# Designing a nanobody against a Photorhabdus protein

A phenylalanine, flanked by another phenylalanine on one side and a run of glutamates on the other, is the most distinctive residue of this site. It belongs to a protein from Photorhabdus luminescens subsp. laumondii TTO1, listed under complete genome segment 1/17.

Target sequence: MKQKLFGQPYDESNPEWILKGYFDVMYQKGKNYFYDVIENIIKRHGFSTDGAYCNFPDMNSFFEEEHFEGVEFTWGYPPEQAPTIIVSEATCFKYVKLACEKYLQLHPEDTEQVKSLLVQLP

Starting binder, a 118-residue nanobody (VHH): QVQLQESGGGLVQAGGSLRLSCAASGTIFSGFNVGWYRQAPGKERELVAGIKYTGRTNYADSVKSRFTISRDNAKNTVYLQMNSLKPEDTAVYYCAARRYKQRNEYYWGQGTQVTVSS

Structure prediction before any mutation:
């Protein structure tokens, strides 16, 4: 049985469902992975694994697909064919906060660790 | 766990050719975008040539038509063929690789010296 933060089915009429899918994958990878994700996003560094991708722009990159405004999320594999959305940083951090809050509902024993991450959100 | 090793640098007369190799260990290169960069003394590191995981290539204007980047996924290696070398191509050349959309997997080699004498 898989615990999930948001859980399927996602409401695909709202394209932000891709962020819910991203955080569900990262949660299923384990606690340390989930914390690494949050810490990296706070620093505006993306964090990705096979099937779930989060990327911030790099305007100095050789590769044009890294030149954008906002935060890019992709859910699925292979990533070149998978659902993708670019959201504002405000929307990105809204979902980080929501993911942390859902994590606390499932893991109240981790309250101090998660609250230390929540105070770092903009 | 991933290591990139450049080879093929050296001293060459202007007009000559060199072939640089970037061999990867600890991963399979086929999912990576790979670039060759160079840094001359007192200058910032600059991109020379790149090859996407799809095989598409791009080049700096200063090396177009003279340099060719290619990849051999079976050998887990990316090459930079450098023809018609000029003294201004003198630099340390670095291979760098970043996995497509998994950009936290970003690796650099140690560099190989290319010196072009007039």
């Amino acid at each position: 049985m898989k615990q999930k933060l948001f859980g399927q089915p996602y409401d695909e009429s709202n394209p932000e469902w891709i962020l819910k899918g991203y955080f569900d994958v990262m949660y299923q990878k384990g606690k340390n992975y989930f914390y690494d994700v949050i810490e990296n996003i706070i620093k505006r560094h993306g964090f990705s694994t096979d099937g779930a991708y989060c990327n911030f722009p790099d305007m100095n990159s050789f590769f044009e697909e890294e030149h954008f405004e906002g935060v890019e999320f992709t859910w699925g594999y292979p990533p070149e064919q998978a659902p993708t959305i670019i959201v504002s940083e405000a929307t990105c951090f809204k979902y980080v906060k929501l993911a942390c809050e859902k994590y606390l509902q499932l893991h109240p024993e981790d309250t101090e660790q998660v609250k230390s991450l929540l105070v770092q959100l903009p | 766990q991933v290591q990139l090793q450049e080879s093929g640098g050296g001293l060459v007369q202007a007009g000559g050719s060199l072939r640089l190799s970037c061999a990867a260990s600890g991963t399979i290169f086929s999912g990576f975008n790979v670039g060759w960069y160079r840094q001359a003394p007192g200058k910032e590191r600059e991109l020379v040539a790149g090859i996407k995981y799809t095989g598409r290539t791009n080049y700096a204007d200063s090396v177009k038509s003279r340099f060719t980047i290619s990849r051999d996924n079976a050998k887990n290696t990316v090459y930079l063929q450098m023809n018609s070398l000029k003294p201004e191509d003198t630099a340390v050349y670095y291979c760098a690789a970043r996995r497509y959309k998994q950009r936290n997997e970003y690796y650099w080699g140690q560099g190989t010296q290319v010196t072009v004498s007039s």

Nothing here is measured in a lab: structures and outcomes alike are computed predictions. Numbering runs sequentially along each chain and follows no antibody scheme. Each round makes its replacements in the incumbent, the best design so far.

In the starting model, binder Leu47 in the framework and Asn58 in CDR2 rest against target Phe62, while Asn33 in CDR1 and Lys52 in CDR2 meet target Phe63. CDR3 reaches from target Glu66 across to the strands carrying Ser48, Tyr53 and Asn55.

1. If the incumbent acquires Arg56Val, which direction does binding move? Upward, most likely. Neither the arginine nor the valine holds a lasting contact with the target from this CDR2 position, although binder Lys52 gains a salt bridge to target Glu64. The benefit may be indirect, through the way the loop settles, but the contacts do not establish a cause. Val56 is carried forward.

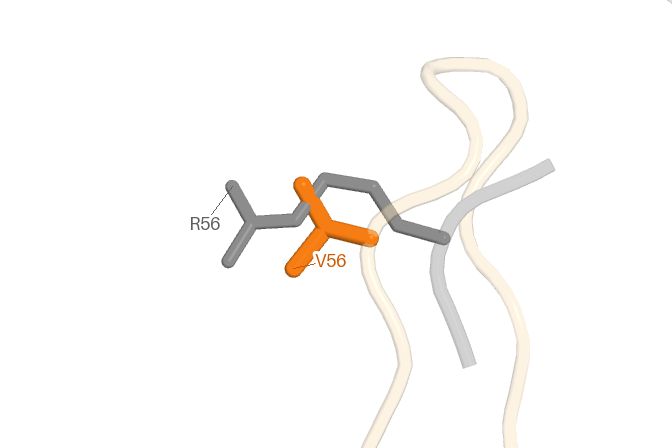
Arg56Val, with the old side chain in gray and the new one in orange; target residues, blue in these close-ups, are too distant to appear here. These views use one predicted model apiece and draw its polar contacts as dashes; only those that persist from model to model count as bonds in the text.

2. How does the Arg98Leu variant bind compared with the incumbent? It is predicted to bind far more weakly. Arg98 in the binder's CDR3 forms salt bridges with target Asp58 and Glu66, whereas the leucine variant cannot be placed reliably on the target. A purely hydrocarbon side chain is plausibly a poor partner for these carboxylates. The incumbent stays.

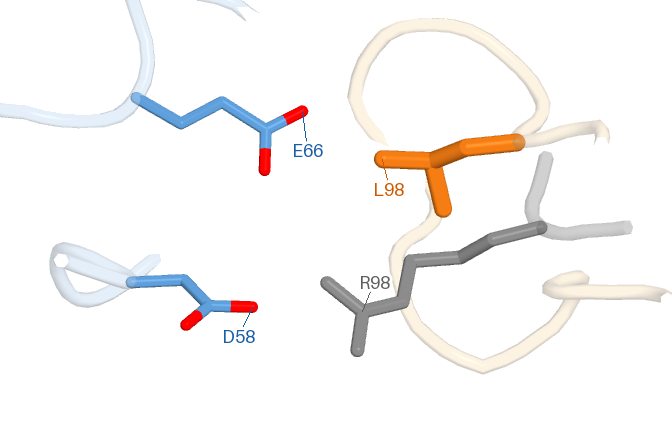
Arg98Leu, with target Asp58 and Glu66.

3. Would Lys52Ser make the binder hold the target any differently? Yes, much more strongly, by prediction. Lys52 in CDR2 lies against target Phe63 and pairs with Glu64 and Glu65, while serine only grazes Phe63 and Glu65. The gains appear in CDR3: binder Arg99 meets target Pro79 and forms a salt bridge with Glu80, and binder Tyr100 settles against target Glu65. Binder Arg98 loses its bridge to target Asp58. A smaller residue may let the whole binder seat better, which can be worth more than the salt bridges it gives up. Ser52 is kept.

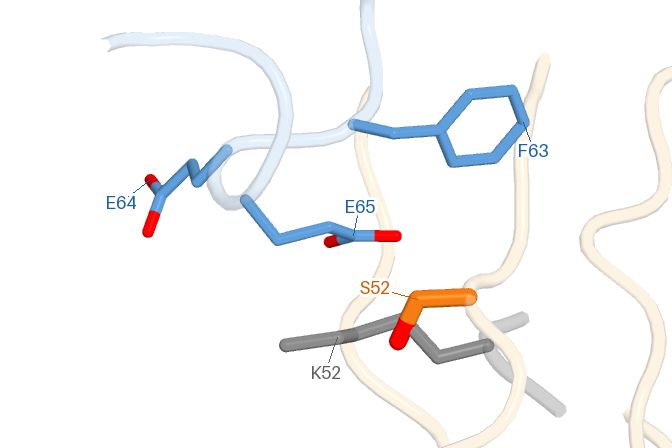
Lys52Ser, with target Phe63, Glu64 and Glu65.

4. With Gly50Ala, does binding to the target drop? No, predicted binding holds steady. Gly50 in CDR2 scarcely reaches target Phe62 and Phe63, and alanine's methyl group rests against both. There seems to be room for a methyl, but the added contact brings no clear benefit. Gly50 remains.

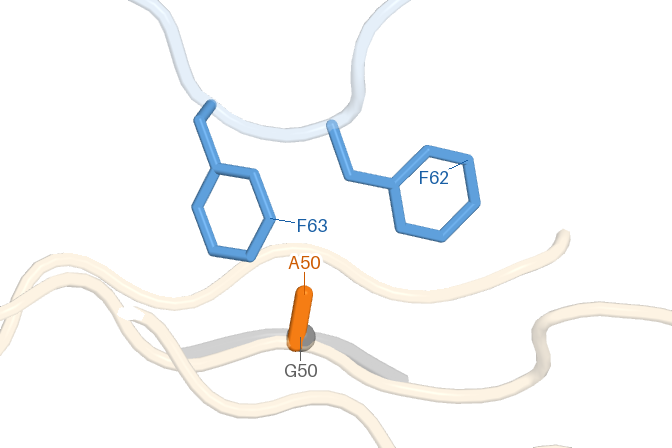
Gly50Ala, with target Phe62 and Phe63.

5. Which way does binding move if the incumbent takes on Tyr53Arg? Upward, the prediction says. The binder's Tyr53, in CDR2, leans on target Glu80, whereas arginine forms a salt bridge with target Glu65. Elsewhere, binder Lys101 gains contact with target Glu72, and binder Asn33 loses a hydrogen bond to Glu65. A long, positive side chain probably suits this acidic stretch better than an aromatic ring does. Arg53 joins the incumbent.

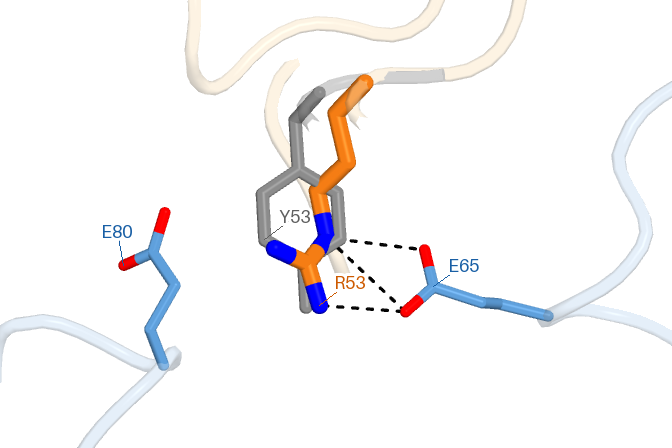
Tyr53Arg, with target Glu65 and Glu80.

6. How does a variant with both Arg53Lys and Tyr100Asn compare with the incumbent? Its computed binding is far weaker. In the incumbent, Arg53 pairs with target Glu65, and Tyr100 in CDR3 lies against target Glu65, Pro79 and Glu80. The variant yields no trustworthy arrangement of the complex. Lysine preserves the charge while asparagine gives up a broad ring, so position 100 is the more natural suspect, but neither replacement is tested alone. Both are discarded.

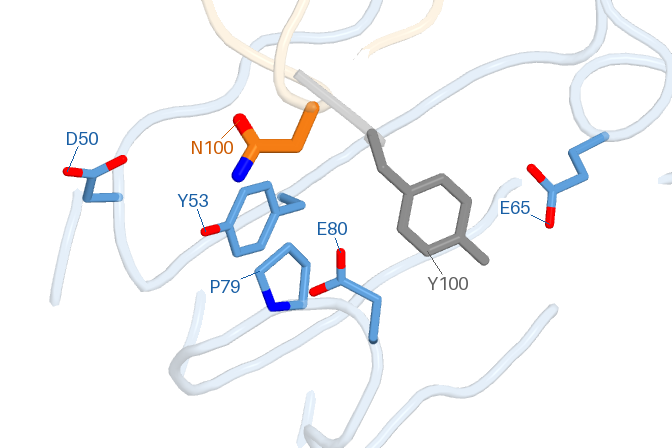
Tyr100Asn, with the variant laid onto the earlier design's pose beside target Asp50, Tyr53, Glu65, Pro79 and Glu80.

7. Would Asn58Arg leave the binder binding any differently? Yes, it is expected to bind much more weakly. Asn58 in CDR2 rests on target Phe62 and hydrogen-bonds to its backbone. Arginine stays against Phe62 without that bond. Binder Arg99 also leaves target Pro79, while binder Asn33 gains a hydrogen bond to target Glu65. Arginine's length or charge may disturb the fit here, even on so acidic a target. Asn58 stays.

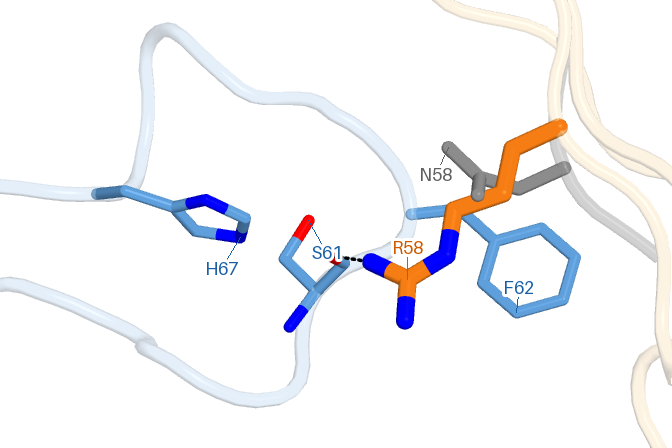
Asn58Arg, with target Ser61, Phe62 and His67.

8. When Thr54Lys and Arg98His arrive together, does binding drop? No, it climbs in the prediction. In CDR2, Thr54's hydrogen bond to target Glu64 gives way to a lysine that lies along Glu65 and forms a salt bridge with it. In CDR3, Arg98's salt bridge to target Glu66 becomes a hydrogen bond from histidine, which also touches Phe63. Binder Lys101 gains a hydrogen bond to the backbone of target Pro79, and binder Arg103 loses contact with target Asn55. Histidine keeps a polar link that leucine could not offer, which may be why it is tolerated, but the gain cannot be assigned to either replacement. Both are carried forward.

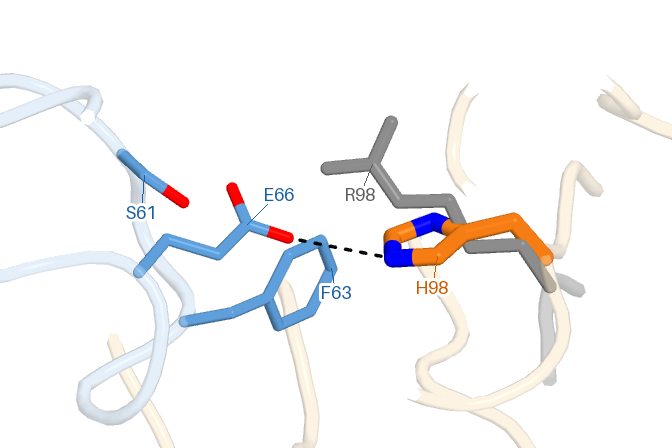
Arg98His, with target Ser61, Phe63 and Glu66.

9. Suppose the incumbent acquires Lys101Asn: where does binding go? Downward, and steeply, by prediction. Lys101 in CDR3 hydrogen-bonds through its backbone to target Ser48 and Asn55. Its side chain runs past target Tyr53, Glu72 and Pro79 to bond with Thr74, Thr84 and the Pro79 backbone. Asparagine keeps the links to Ser48 and Asn55 and still touches Tyr53 and Pro79, but loses the rest. Neighbouring binder Tyr100 also shifts from target Pro79 and Glu80 toward Glu66 and Glu72. Asparagine appears too short to stand in for lysine's distant amino group. Lys101 is retained.

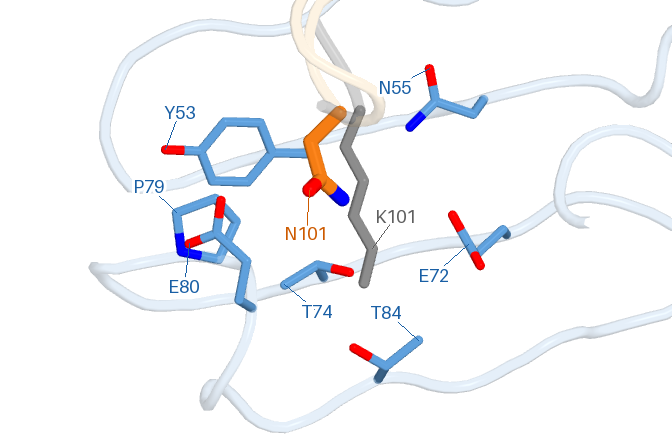
Lys101Asn, with target Tyr53, Asn55, Glu72, Thr74, Pro79, Glu80 and Thr84.

10. How does the Gly50Lys variant bind relative to the incumbent? It is modelled as binding far more weakly. Where glycine just brushes target Phe62 and Phe63, lysine presses on Phe62, and the surrounding contacts rearrange. Binder Leu47 loses Phe62, Ser52 loses the hydrogen bond it now makes to target Glu64, and Lys54 no longer lies along target Glu65. New contacts, including binder Val56 with Phe62 and Ser52 with Phe63, do not compensate. A space that accepts alanine probably cannot house a long, charged chain. The incumbent stands.

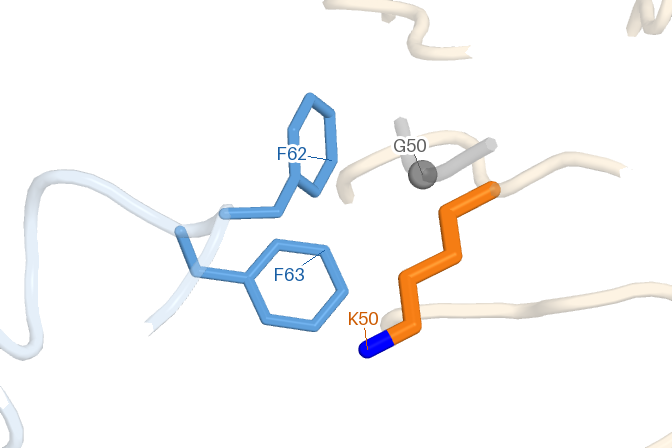
Gly50Lys, with target Phe62 and Phe63.

11. Would Tyr59Phe change how the binder holds the target? No, predicted binding is essentially the same. This CDR2 residue makes only glancing contact with target Phe62, with or without its hydroxyl group, which suggests that the hydroxyl adds little. Tyr59 stays.

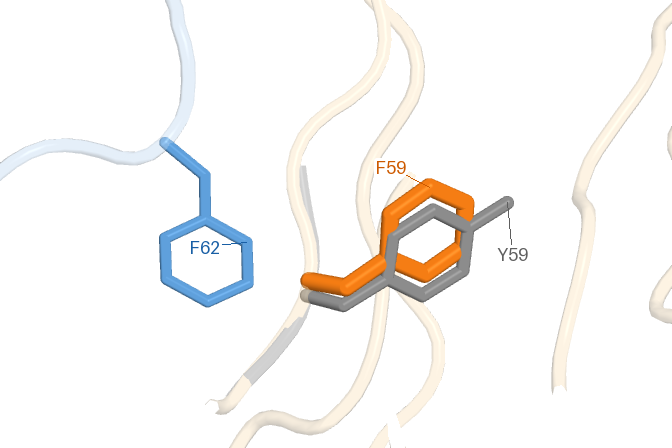
Tyr59Phe, with target Phe62.

12. Does binding drop with Tyr59Gln? No, it is computed to hold steady. Glutamine skims target Phe62 just as tyrosine does, and a new hydrogen bond from binder Tyr100 to target Glu65 makes no evident difference. The ring at position 59 therefore also seems dispensable at the interface. The replacement is not adopted.

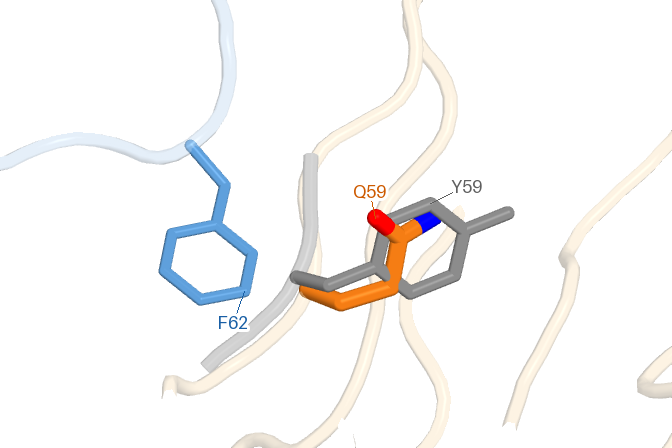
Tyr59Gln, with target Phe62.

13. In which direction would Val56Tyr move binding? Probably nowhere; the prediction stays flat. In this incumbent, Val56 sits against target Glu64, and tyrosine does likewise. The position appears to have room for a ring but offers it no new partner. Val56 remains.

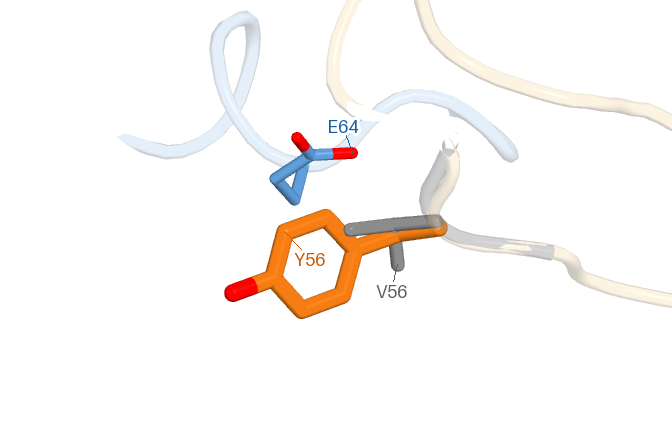
Val56Tyr, with target Glu64.

14. How does the variant carrying Arg53Ser and Lys54Ser bind beside the incumbent? More weakly, according to the prediction. Both original CDR2 residues form salt bridges with target Glu65, and neither serine keeps a stable hold on the target. Binder His98 and Lys101 also lose hydrogen bonds to target Glu66 and the Pro79 backbone, respectively, while binder Asn33 gains one to Glu65. Positive charge facing Glu65 seems useful, though each position's share is unresolved. Arg53 and Lys54 are retained.

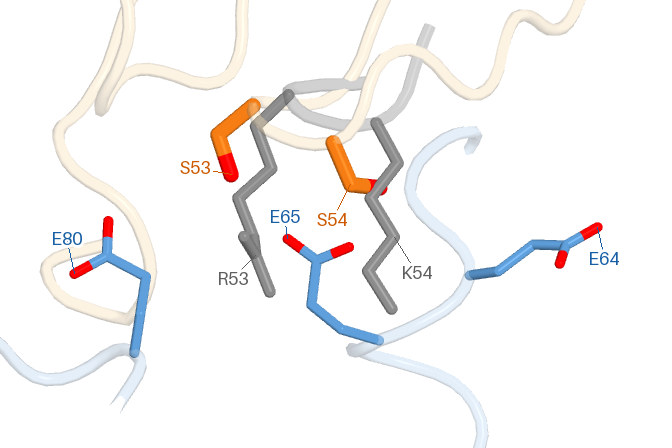
Arg53Ser and Lys54Ser, with target Glu64, Glu65 and Glu80.

15. Would the binder bind any differently with Ser52Val? Yes, far more weakly in the model. Serine hydrogen-bonds to target Glu64, whereas valine lies against Phe63. Binder Arg53 and Lys54 both lose their salt bridges to target Glu65, which takes a hydrogen bond from binder Asn33 instead. Since lysine also fares much worse than serine here, the likely lesson is that position 52 must be small, and perhaps polar, for the loop to sit well. Ser52 stays.

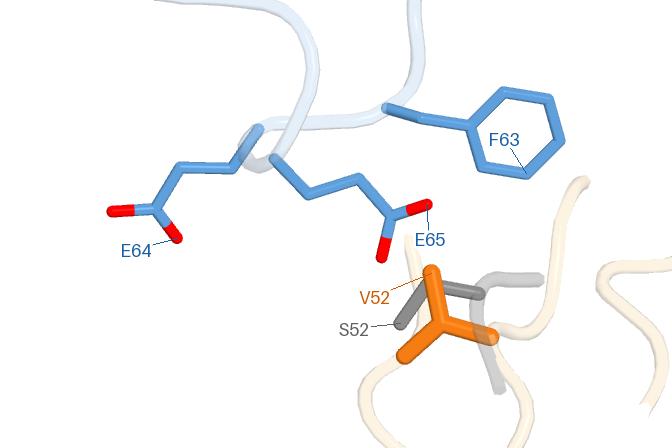
Ser52Val, with target Phe63, Glu64 and Glu65.

16. For the Gly35Asp variant, does binding drop? Yes, predicted binding drops sharply. Gly35 in CDR1 hardly meets target Phe63, while aspartate pushes up against the ring. Binder Ser52 exchanges its hydrogen bond to target Glu64 for contact with Phe63, and binder Lys54 lets go of target Glu65. Burying a carboxylate against an aromatic ring is generally costly, and the extra bulk may also displace CDR2 from its partners. Gly35 is kept.

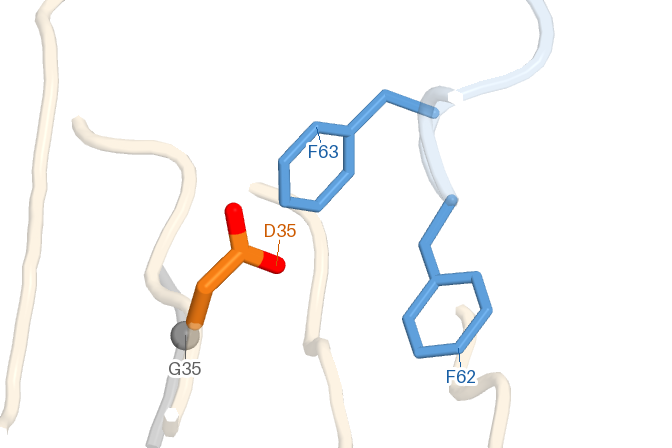
Gly35Asp, with target Phe62 and Phe63.

17. If Tyr106Ser enters the incumbent, which way does binding move? Downward is the computed answer. Tyr106 in CDR3 only brushes target Phe63, and serine makes no persistent contact. Binder Arg99 loses target Pro79 and Glu80, although binder Arg103 regains target Asn55. The tyrosine may help hold CDR3 in shape, so a residue with little direct contact can still matter. The incumbent is unchanged.

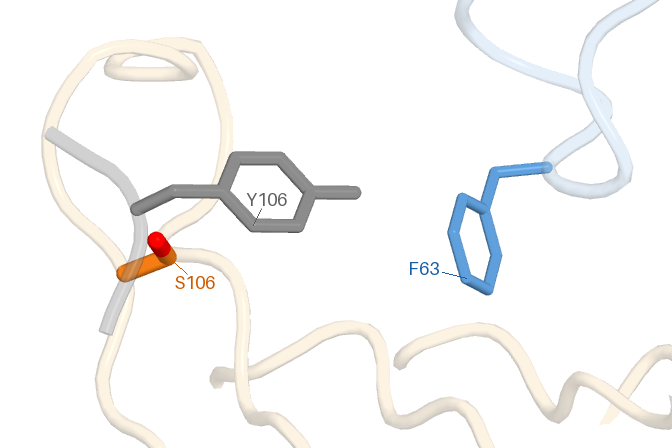
Tyr106Ser, with target Phe63.

18. How does the Asn58Asp variant bind compared with the incumbent? It is predicted to bind about as well. Aspartate stays against target Phe62 but lacks asparagine's hydrogen bond to its backbone. Arginine loses that same bond and fares far worse, so size or positive charge is a better explanation for round 7 than the missing bond. Asn58 remains.

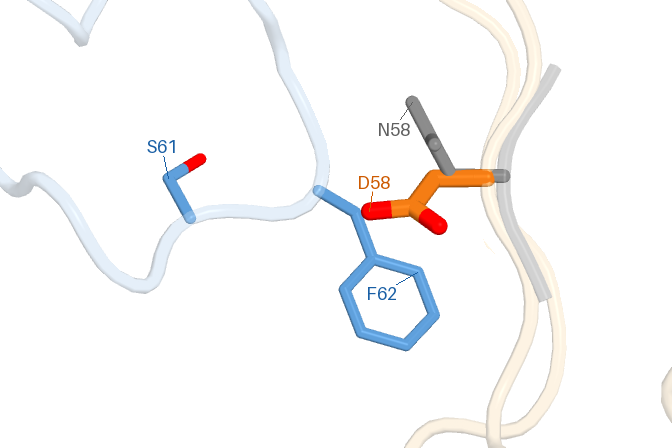
Asn58Asp, with target Ser61 and Phe62.

The best design overall is the incumbent from round 8, which carries Lys52Ser, Tyr53Arg, Thr54Lys, Arg56Val and Arg98His. It is predicted to bind far better than the starting nanobody, and its interface is modelled with confidence.

Final sequence: QVQLQESGGGLVQAGGSLRLSCAASGTIFSGFNVGWYRQAPGKERELVAGISRKGVTNYADSVKSRFTISRDNAKNTVYLQMNSLKPEDTAVYYCAAHRYKQRNEYYWGQGTQVTVSS

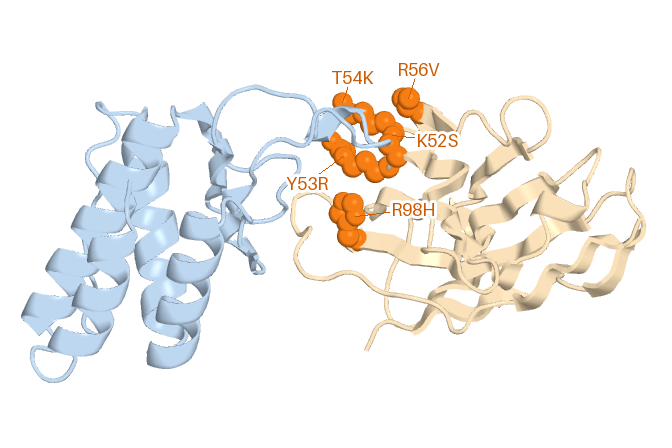
The whole final complex, with the target in pale blue, the binder in pale orange and the side chains that differ from the start as orange spheres.

The predictions favor a binder that leaves room for target Phe62 and Phe63. Binder Asn33, Leu47, Asn58 and His98 surround these rings, with glycine at 35 and glycine or alanine at 50 close by. Position 58 accepts a short side chain, either asparagine or aspartate. Aspartate at 35, lysine at 50 and arginine at 58 are all best avoided.

Along target Glu64, Glu65 and Glu66, the predictions favor positive charge in particular places. Binder Arg53 and Lys54 reach Glu65, but position 52 does much better with serine than with lysine or valine. Binder Arg103 pairs with Glu66, and position 98 suits a polar partner for that same glutamate, such as histidine or arginine, rather than leucine.

In the rest of CDR3, the predictions favor keeping the long Lys101, which reaches target Thr74 and Thr84, and the aromatic Tyr106. Binder Arg99 and Tyr100, which cover target Pro79 and Glu80, also look worth preserving, though the evidence is less direct. There is more freedom at binder position 56, where valine and tyrosine do equally well and arginine is less favored, and at 59, where tyrosine, phenylalanine and glutamine are predicted to serve alike.